The target was a transcription regulator PadR N-terminal domain-containing protein from a Chloroflexota bacterium.

Target sequence: MPRRRPAPATPPPDETTPPPPSTDAAADSSPQTAWSPRDILIPYVLLAVSLQRAHGYLIEEYLRSVGFLSLEMSTLYRTLRQLEKDGLLHSNWEPGPTGPARRVYSLTEVGRGWLDQWANTLDVYRRMLDQFFGLYGKRKEP

Starting minibinder: SRERERFEREGNRQADRLRRSGRVSASQHQYLKSAVSLARRSLSQADFEEVKRNFESPVRKALAQ

A model of the two together, with the target as the first chain:
């Protein structure tokens, strides 16, 4: 019996796929007190998809260009799957320009509503930071 | 402040109850927890109240389902 026959189970991939650190690590440690990158990944993914329909590679490029330099692809892929499961995104297979079909994501109307919800809340945080830097700039004046 | 700490505890418990009961999805739950955290860190009363309203709106919708 060749071992290659796919059992239903892939072996536990010991495997080059480390468990995605952030799924469980949401339980991570105690309130780190502060902001973590995961706190804003979801709104940034929704935003990226809202700017244009995109497959996962384009989404990743956008996120890196705005500063997610340590983003693991497994984390992004899991986030996309969760957002689709939750009805905020939907996806279709579309032909690639020179290669096989690729999954292309787009924002649903529900997803647009949640992007706006996130944006409204993040805007409060942005204004708090603006207040700090306004005062900080005064401290530097002669 | 005492008000922000109370809101944090109650908001987190409510978000977790809504998630366990299936009234909010995983991504909605993450939003709710993030909003509670931001409210906890707000400095002005006006900012706290605005974030609290942003939290409460989707909670009301979830409870009305």
């Amino acid at each position: 019996m060749p071992r290659r026959r796919p059992a239903p189970a892939t072996p536990p991939p010991d495997e080059t796929t480390p468990p995605p650190p952030s799924t469980d690590a949401a339980a991570d440690s105690s309130p780190q007190t502060a902001w973590s990158p995961r706190d804003i990944l979801i709104p940034y993914v929704l935003l990226a998809v809202s700017l244009q329909r995109a497959h996962g590679y384009l989404i990743e490029e956008y996120l890196r260009s705005v500063g997610f330099l340590s983003l693991e692809m497994s984390t992004l892929y899991r986030t996309l799957r969760q957002l689709e499961k939750d009805g905020l995104l939907h996806s279709n297979w579309e032909p690639g320009p020179t290669g096989p079909a690729r999954r292309v994501y787009s924002l649903t109307e529900v997803g647009r509503g949640w992007l706006d919800q996130w944006a409204n809340t993040l805007d409060v945080y942005r204004r708090m930071l603006d207040q700090f830097f306004g005062l900080y700039g005064k401290r530097k004046e002669p | 402040s005492r008000e922000r700490e109370r809101f944090e505890r109650e908001g987190n418990r409510q978000a977790d109850r809504l998630r366990r009961s299936g009234r909010v999805s995983a991504s909605q739950h993450q939003y709710l927890k993030s909003a509670v955290s931001l409210a906890r860190r707000s400095l002005s009363q006006a900012d706290f109240e605005e974030v609290k309203r942003n939290f409460e709106s989707p909670v009301r919708k979830a409870l009305a389902q």

All structures and binding effects were computed rather than measured, and may be mistaken.

The first variant combined the binder swaps S34D and L43F. S34, in helix 2, had rested against target W118, while loop residue L43 only grazed target M128. Predicted affinity fell relative to the parent, the best design so far. F43 made fuller contact with M128, but D34 sat near target D39. Repulsion between the two carboxylates probably outweighed any gain, although the swaps were not tested separately.

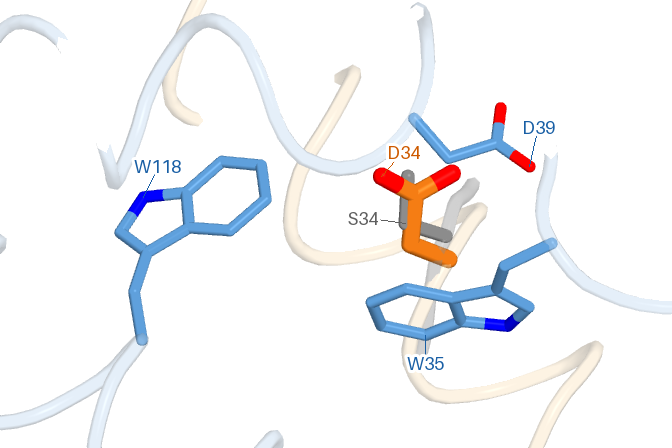
Binder swap S34D near target W35, D39 and W118, with the old side chain in gray, the new one in orange and target residues in blue. Only one of the repeated predictions is pictured each time, with dashes for its possible hydrogen bonds; the description keeps to bonds found in a majority of the models.

E50T replaced a helix 3 glutamate that lay against target V124 and formed a salt bridge with target R127. The swap was predicted to weaken binding. T50 kept the V124 contact, and binder S34 and L38 picked up target W35 and V124, respectively. The short, neutral threonine could not replace the salt bridge, which likely explained the loss.

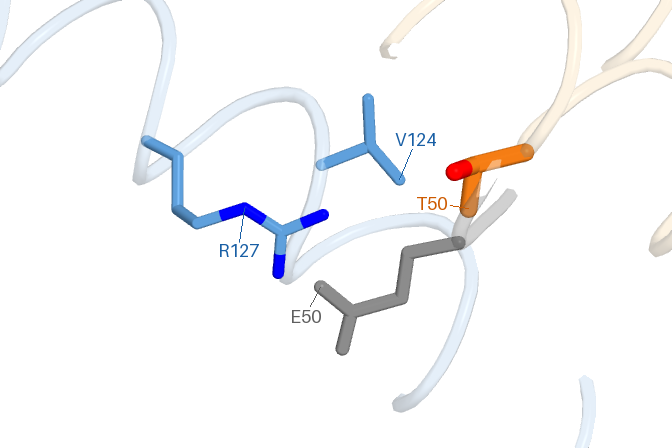
E50T beside target V124 and R127.

Binder N54, also in helix 3, hydrogen-bonded to target T121 and made a backbone hydrogen bond with target Q117. With N54A, predicted affinity fell sharply. The backbone bond survived, but the link to T121 was gone. A methyl group was probably too small to engage this part of the target.

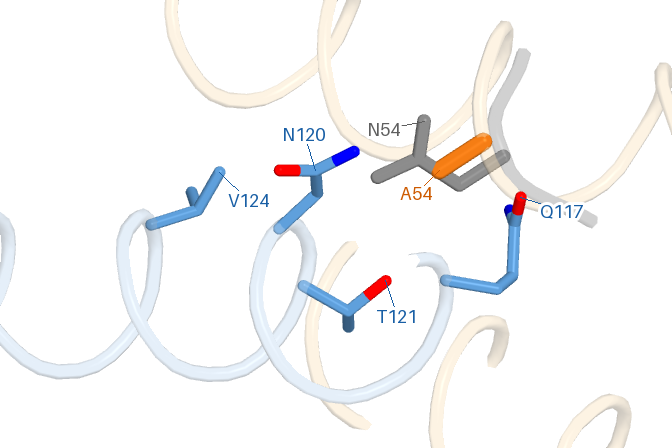
N54A among target Q117, N120, T121 and V124.

R41L and E50V were introduced together. In the parent, R41 of helix 2 contacted target A34, and E50 paired with target R127. This variant was a poorer predicted binder. L41 only brushed target W35 and M128, and V50 retained V124 without the salt bridge. Binder D47 now paired with R127 and binder S34 met W35, but these gains apparently did not compensate. The result resembled E50T, leaving the effect of R41L unclear.

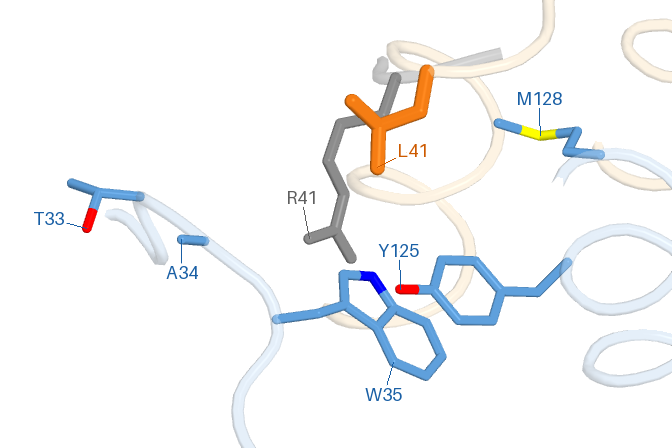
R41L near target T33, A34, W35, Y125 and M128.

Another variant paired Q30N with E50P. Binder Q30, in helix 2, had touched target I42 and hydrogen-bonded to the backbone of target R38, while E50 supplied the bridge to R127. The pair was expected to hurt binding severely, and the complex could not be modelled reliably. Asparagine may have been too short to reach the R38 backbone, and proline could have distorted helix 3 as well as removing the charge.

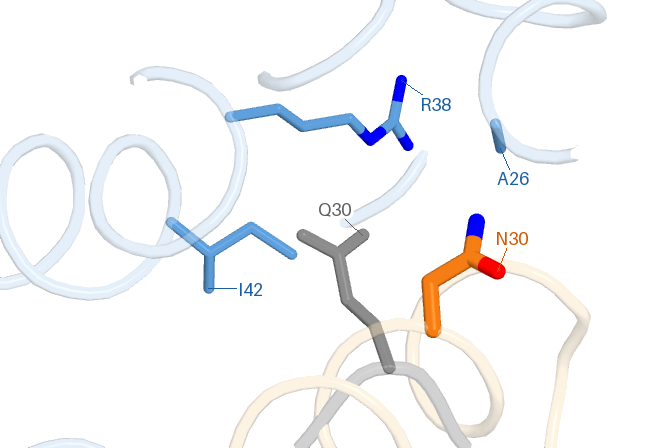
Q30N overlaid on the parent's pose, with target A26, R38 and I42.

Q28E and E50G changed a helix 2 glutamine lying against target W114 and, again, the glutamate contacting target V124 and R127. Predicted affinity dropped steeply, with no dependable binding orientation. Glycine removed the side chain at position 50 and tends to destabilize helices, while E28 would have placed a charge beside an aromatic ring. Either could have contributed.

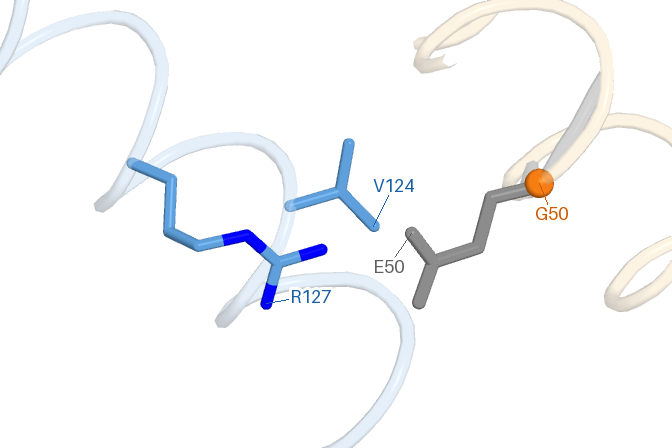
E50G superimposed on the parent's pose, beside target V124 and R127.

Near the start of helix 2, binder S27 hydrogen-bonded to target D86 through both its backbone and its side chain. S27K was predicted to weaken binding greatly, and the binder's placement became uncertain. Although lysine was opposite in charge to D86, its long side chain probably could not reproduce the close geometry of the serine hydroxyl.

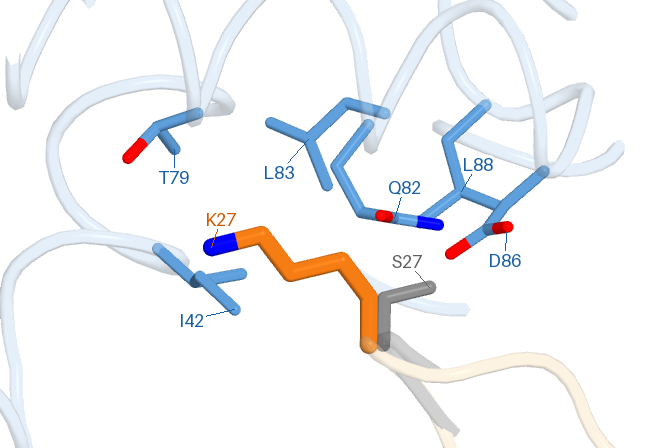
S27K placed on the parent's pose, among target I42, Q82, L83, D86 and L88.

The swaps Q30M and L38H both lay in helix 2, where Q30 had bonded to the backbone of target R38 and binder L38 had nestled against target T121 and Y125. The variant was a much poorer predicted binder and lacked a trustworthy docked structure. Methionine could not make the glutamine's hydrogen bond, and histidine brought a polar ring to a largely hydrophobic patch. Their separate costs remained unknown.

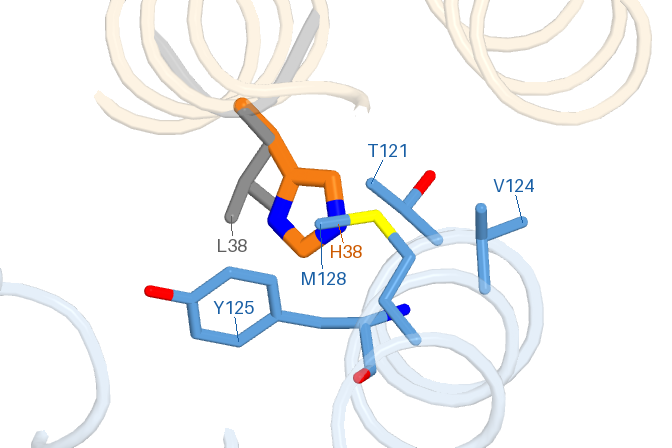
L38H overlaid on the parent's pose, with target T121, V124, Y125 and M128.

D47L replaced a helix 3 aspartate that contacted target V124 and M128. Predicted affinity fell substantially, and no reliable complex emerged. The contacts did not explain this, since leucine would ordinarily suit such nonpolar neighbors. The aspartate may instead have helped stabilize the start of its own helix.

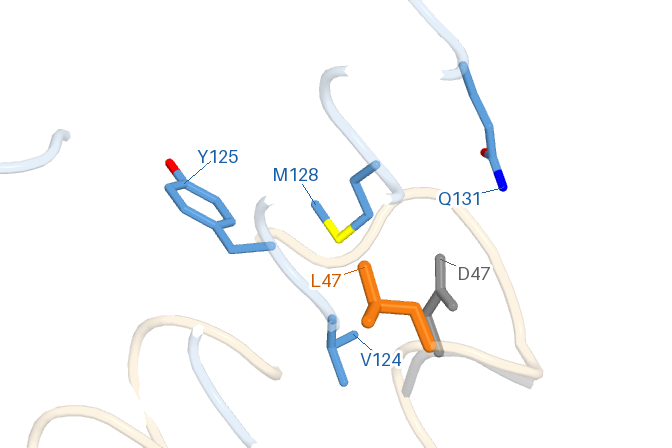
D47L superimposed on the parent's pose, near target V124, Y125, M128 and Q131.

Binder Y31, in helix 2, lay against target W114, Q117, W118 and T121 and hydrogen-bonded to Q117 and T121. Y31D was expected to hurt binding badly, and left the binding mode unresolved. Aspartate lacked both the ring's broad surface and the hydroxyl's reach, and its charge was probably costly to bury beside the tryptophans.

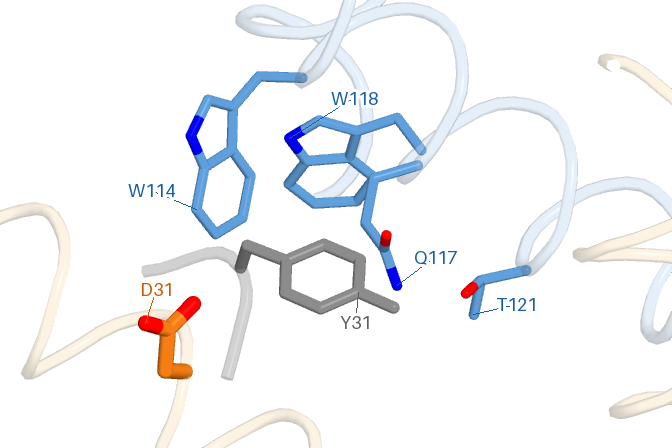
Y31D placed on the parent's pose, among target W114, Q117, W118 and T121.

E50M substituted a long, neutral side chain for the glutamate that touched target V124 and paired with R127. The variant was a poorer predicted binder. M50 contacted both residues but could form no salt bridge. Together with the threonine and valine results, this suggested that the position needed negative charge as well as reach.

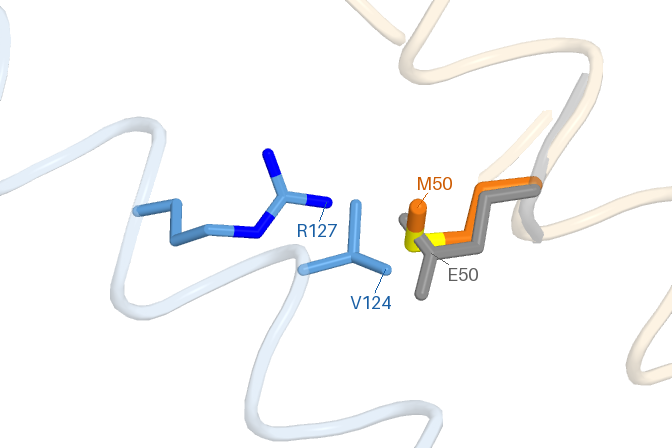
E50M beside target V124 and R127.

S27D and R41S removed, respectively, the hydroxyl bonded to target D86 and the arginine resting on target A34. Together they were predicted to weaken binding markedly, and the variant could not be placed with confidence. D27 would have faced the like charge of D86, a plausible cause given the position's sensitivity to lysine, though shortening residue 41 may also have mattered.

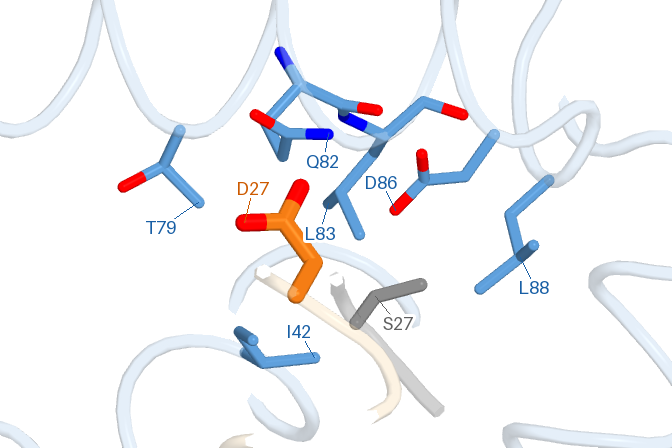
S27D overlaid on the parent's pose, among target I42, Q82, L83, D86 and L88.

A35S was combined with D47E. Binder A35, in helix 2, had only marginal contact with target T121, and D47 lay against target V124 and M128. Predicted affinity fell. Both new residues kept essentially the same contacts, so the interface offered no clear explanation. Serine's lower helix propensity or the extra length of glutamate might have been responsible.

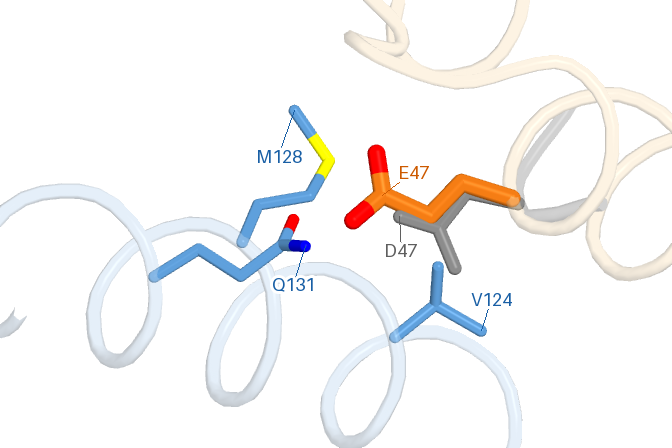
D47E near target V124, M128 and Q131.

L43T changed the loop leucine between helices 2 and 3, which had scarcely reached target M128. The swap was predicted to strengthen binding, and this variant became the parent. T43 formed a hydrogen bond with target Q131, and binder S34 gained contact with target W35. A small polar side chain seemed to suit this edge of the interface better than an underused hydrophobic one.

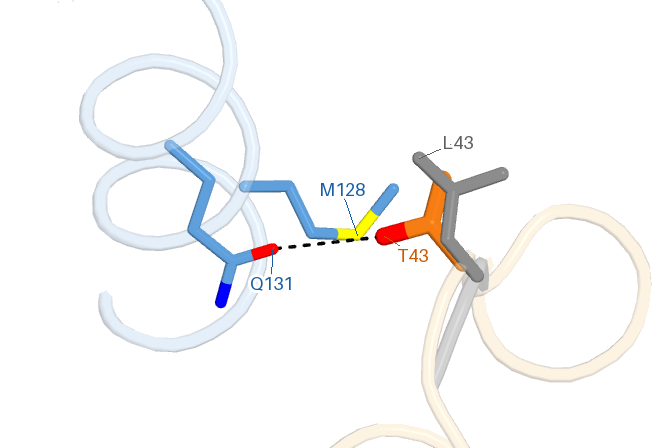
L43T beside target M128 and Q131.

S25R and R41M were then added to the T43 parent, in which loop residue S25 touched target D86 and R41 hydrogen-bonded to the backbone of target T33. Predicted affinity rose, and both swaps were carried forward. R25 kept the D86 contact, formed a salt bridge with it and hydrogen-bonded to the backbone of target K85. M41 gave up the T33 bond and settled against target Y125, while binder L38 gained target V124. Charge pairing at one end of helix 2 and hydrophobic contact at the other were both plausible benefits, but neither swap was tested alone.

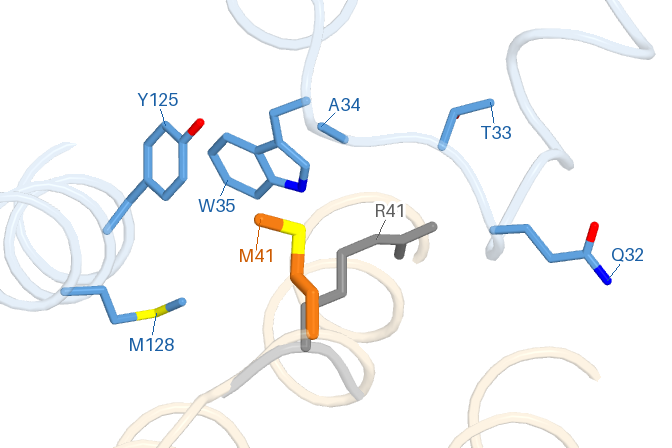
R41M near target Q32, T33, A34, W35, Y125 and M128.

N54Y put an aromatic ring in place of the asparagine that hydrogen-bonded to target Q117 and T121. Predicted affinity was essentially unchanged, and the parent was retained. Y54 kept the backbone bond to Q117 and lost the bond to T121, but spread across target N120, T121 and V124. Binder M41 gained target M128, while binder P58 lost Q117. Added surface contact apparently offset the missing hydrogen bond, which alanine had been unable to do.

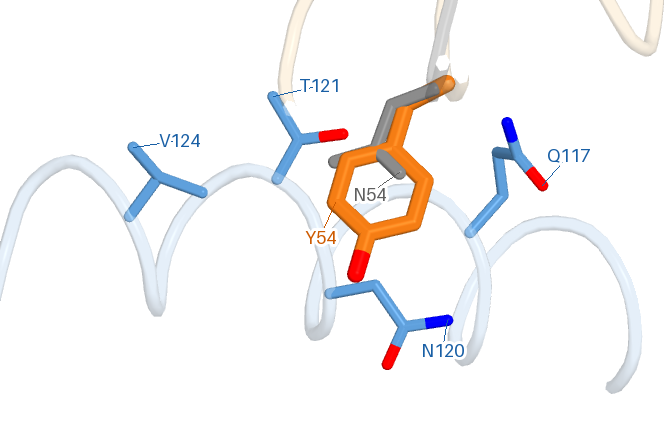
N54Y among target Q117, N120, T121 and V124.

Y31K was paired with S42T. Y31 had engaged target W114, Q117, W118 and T121, whereas binder loop residue S42 only skimmed target M128. The variant was a far poorer predicted binder, with no credible modelled complex, and the parent was kept. Given the similar result with Y31D, replacing the ring with a charged side chain was the likelier cause, although S42T was not assessed alone.

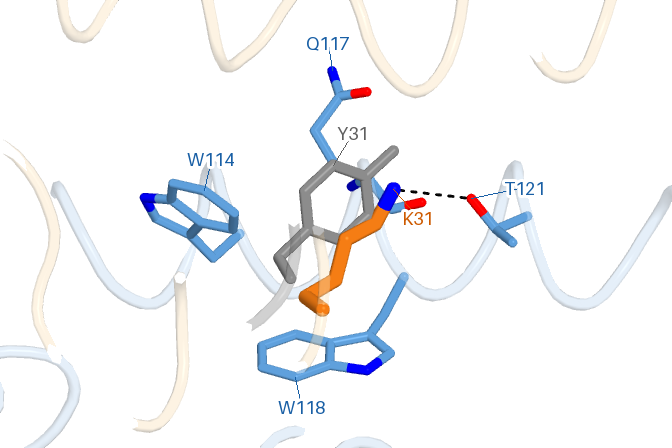
Y31K superimposed on the parent's pose, among target W114, Q117, W118 and T121.

The best design overall carried S25R, R41M and L43T. It was a much better predicted binder than the starting design, and its interface was modelled with confidence.

Final minibinder: SRERERFEREGNRQADRLRRSGRVRASQHQYLKSAVSLARMSTSQADFEEVKRNFESPVRKALAQ

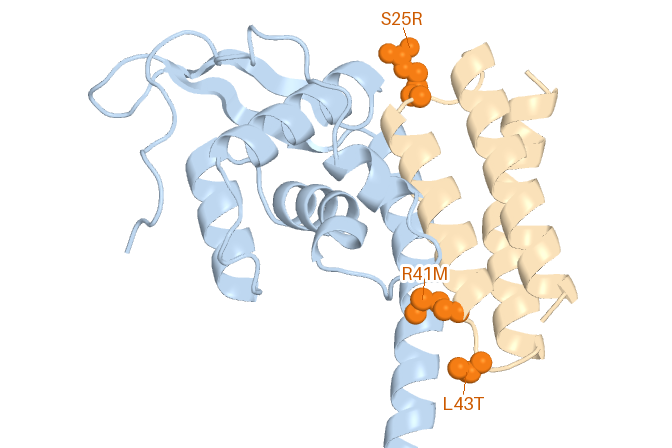
The final complex, with the target in pale blue, the binder in pale orange and side chains that differ from the start as orange spheres.

For this target, the predictions favored an aromatic and hydrophobic center flanked by well-placed polar groups. Binder Y31 supplied a ring and hydroxyl to target W114, Q117, W118 and T121, and binder L38 covered target W35, T121, V124, Y125 and M128. Position 54 needed either asparagine's hydrogen bond to T121 or tyrosine's broader contact. Around this center, the models favored a small hydroxyl at binder position 27 for target D86, glutamate at 50 for target R127 and threonine at 43 for target Q131. Arginine at 25, facing D86, and methionine at 41, against Y125, were favored as a pair.

The predictions argued against charged residues at binder position 31, lysine at 27, alanine at 54, uncharged residues at 50 and leucine in place of D47. Evidence from combined swaps also cautioned, less firmly, against aspartate at 27 or 34, near target D86 and D39, against histidine at 38, and against replacing binder Q30.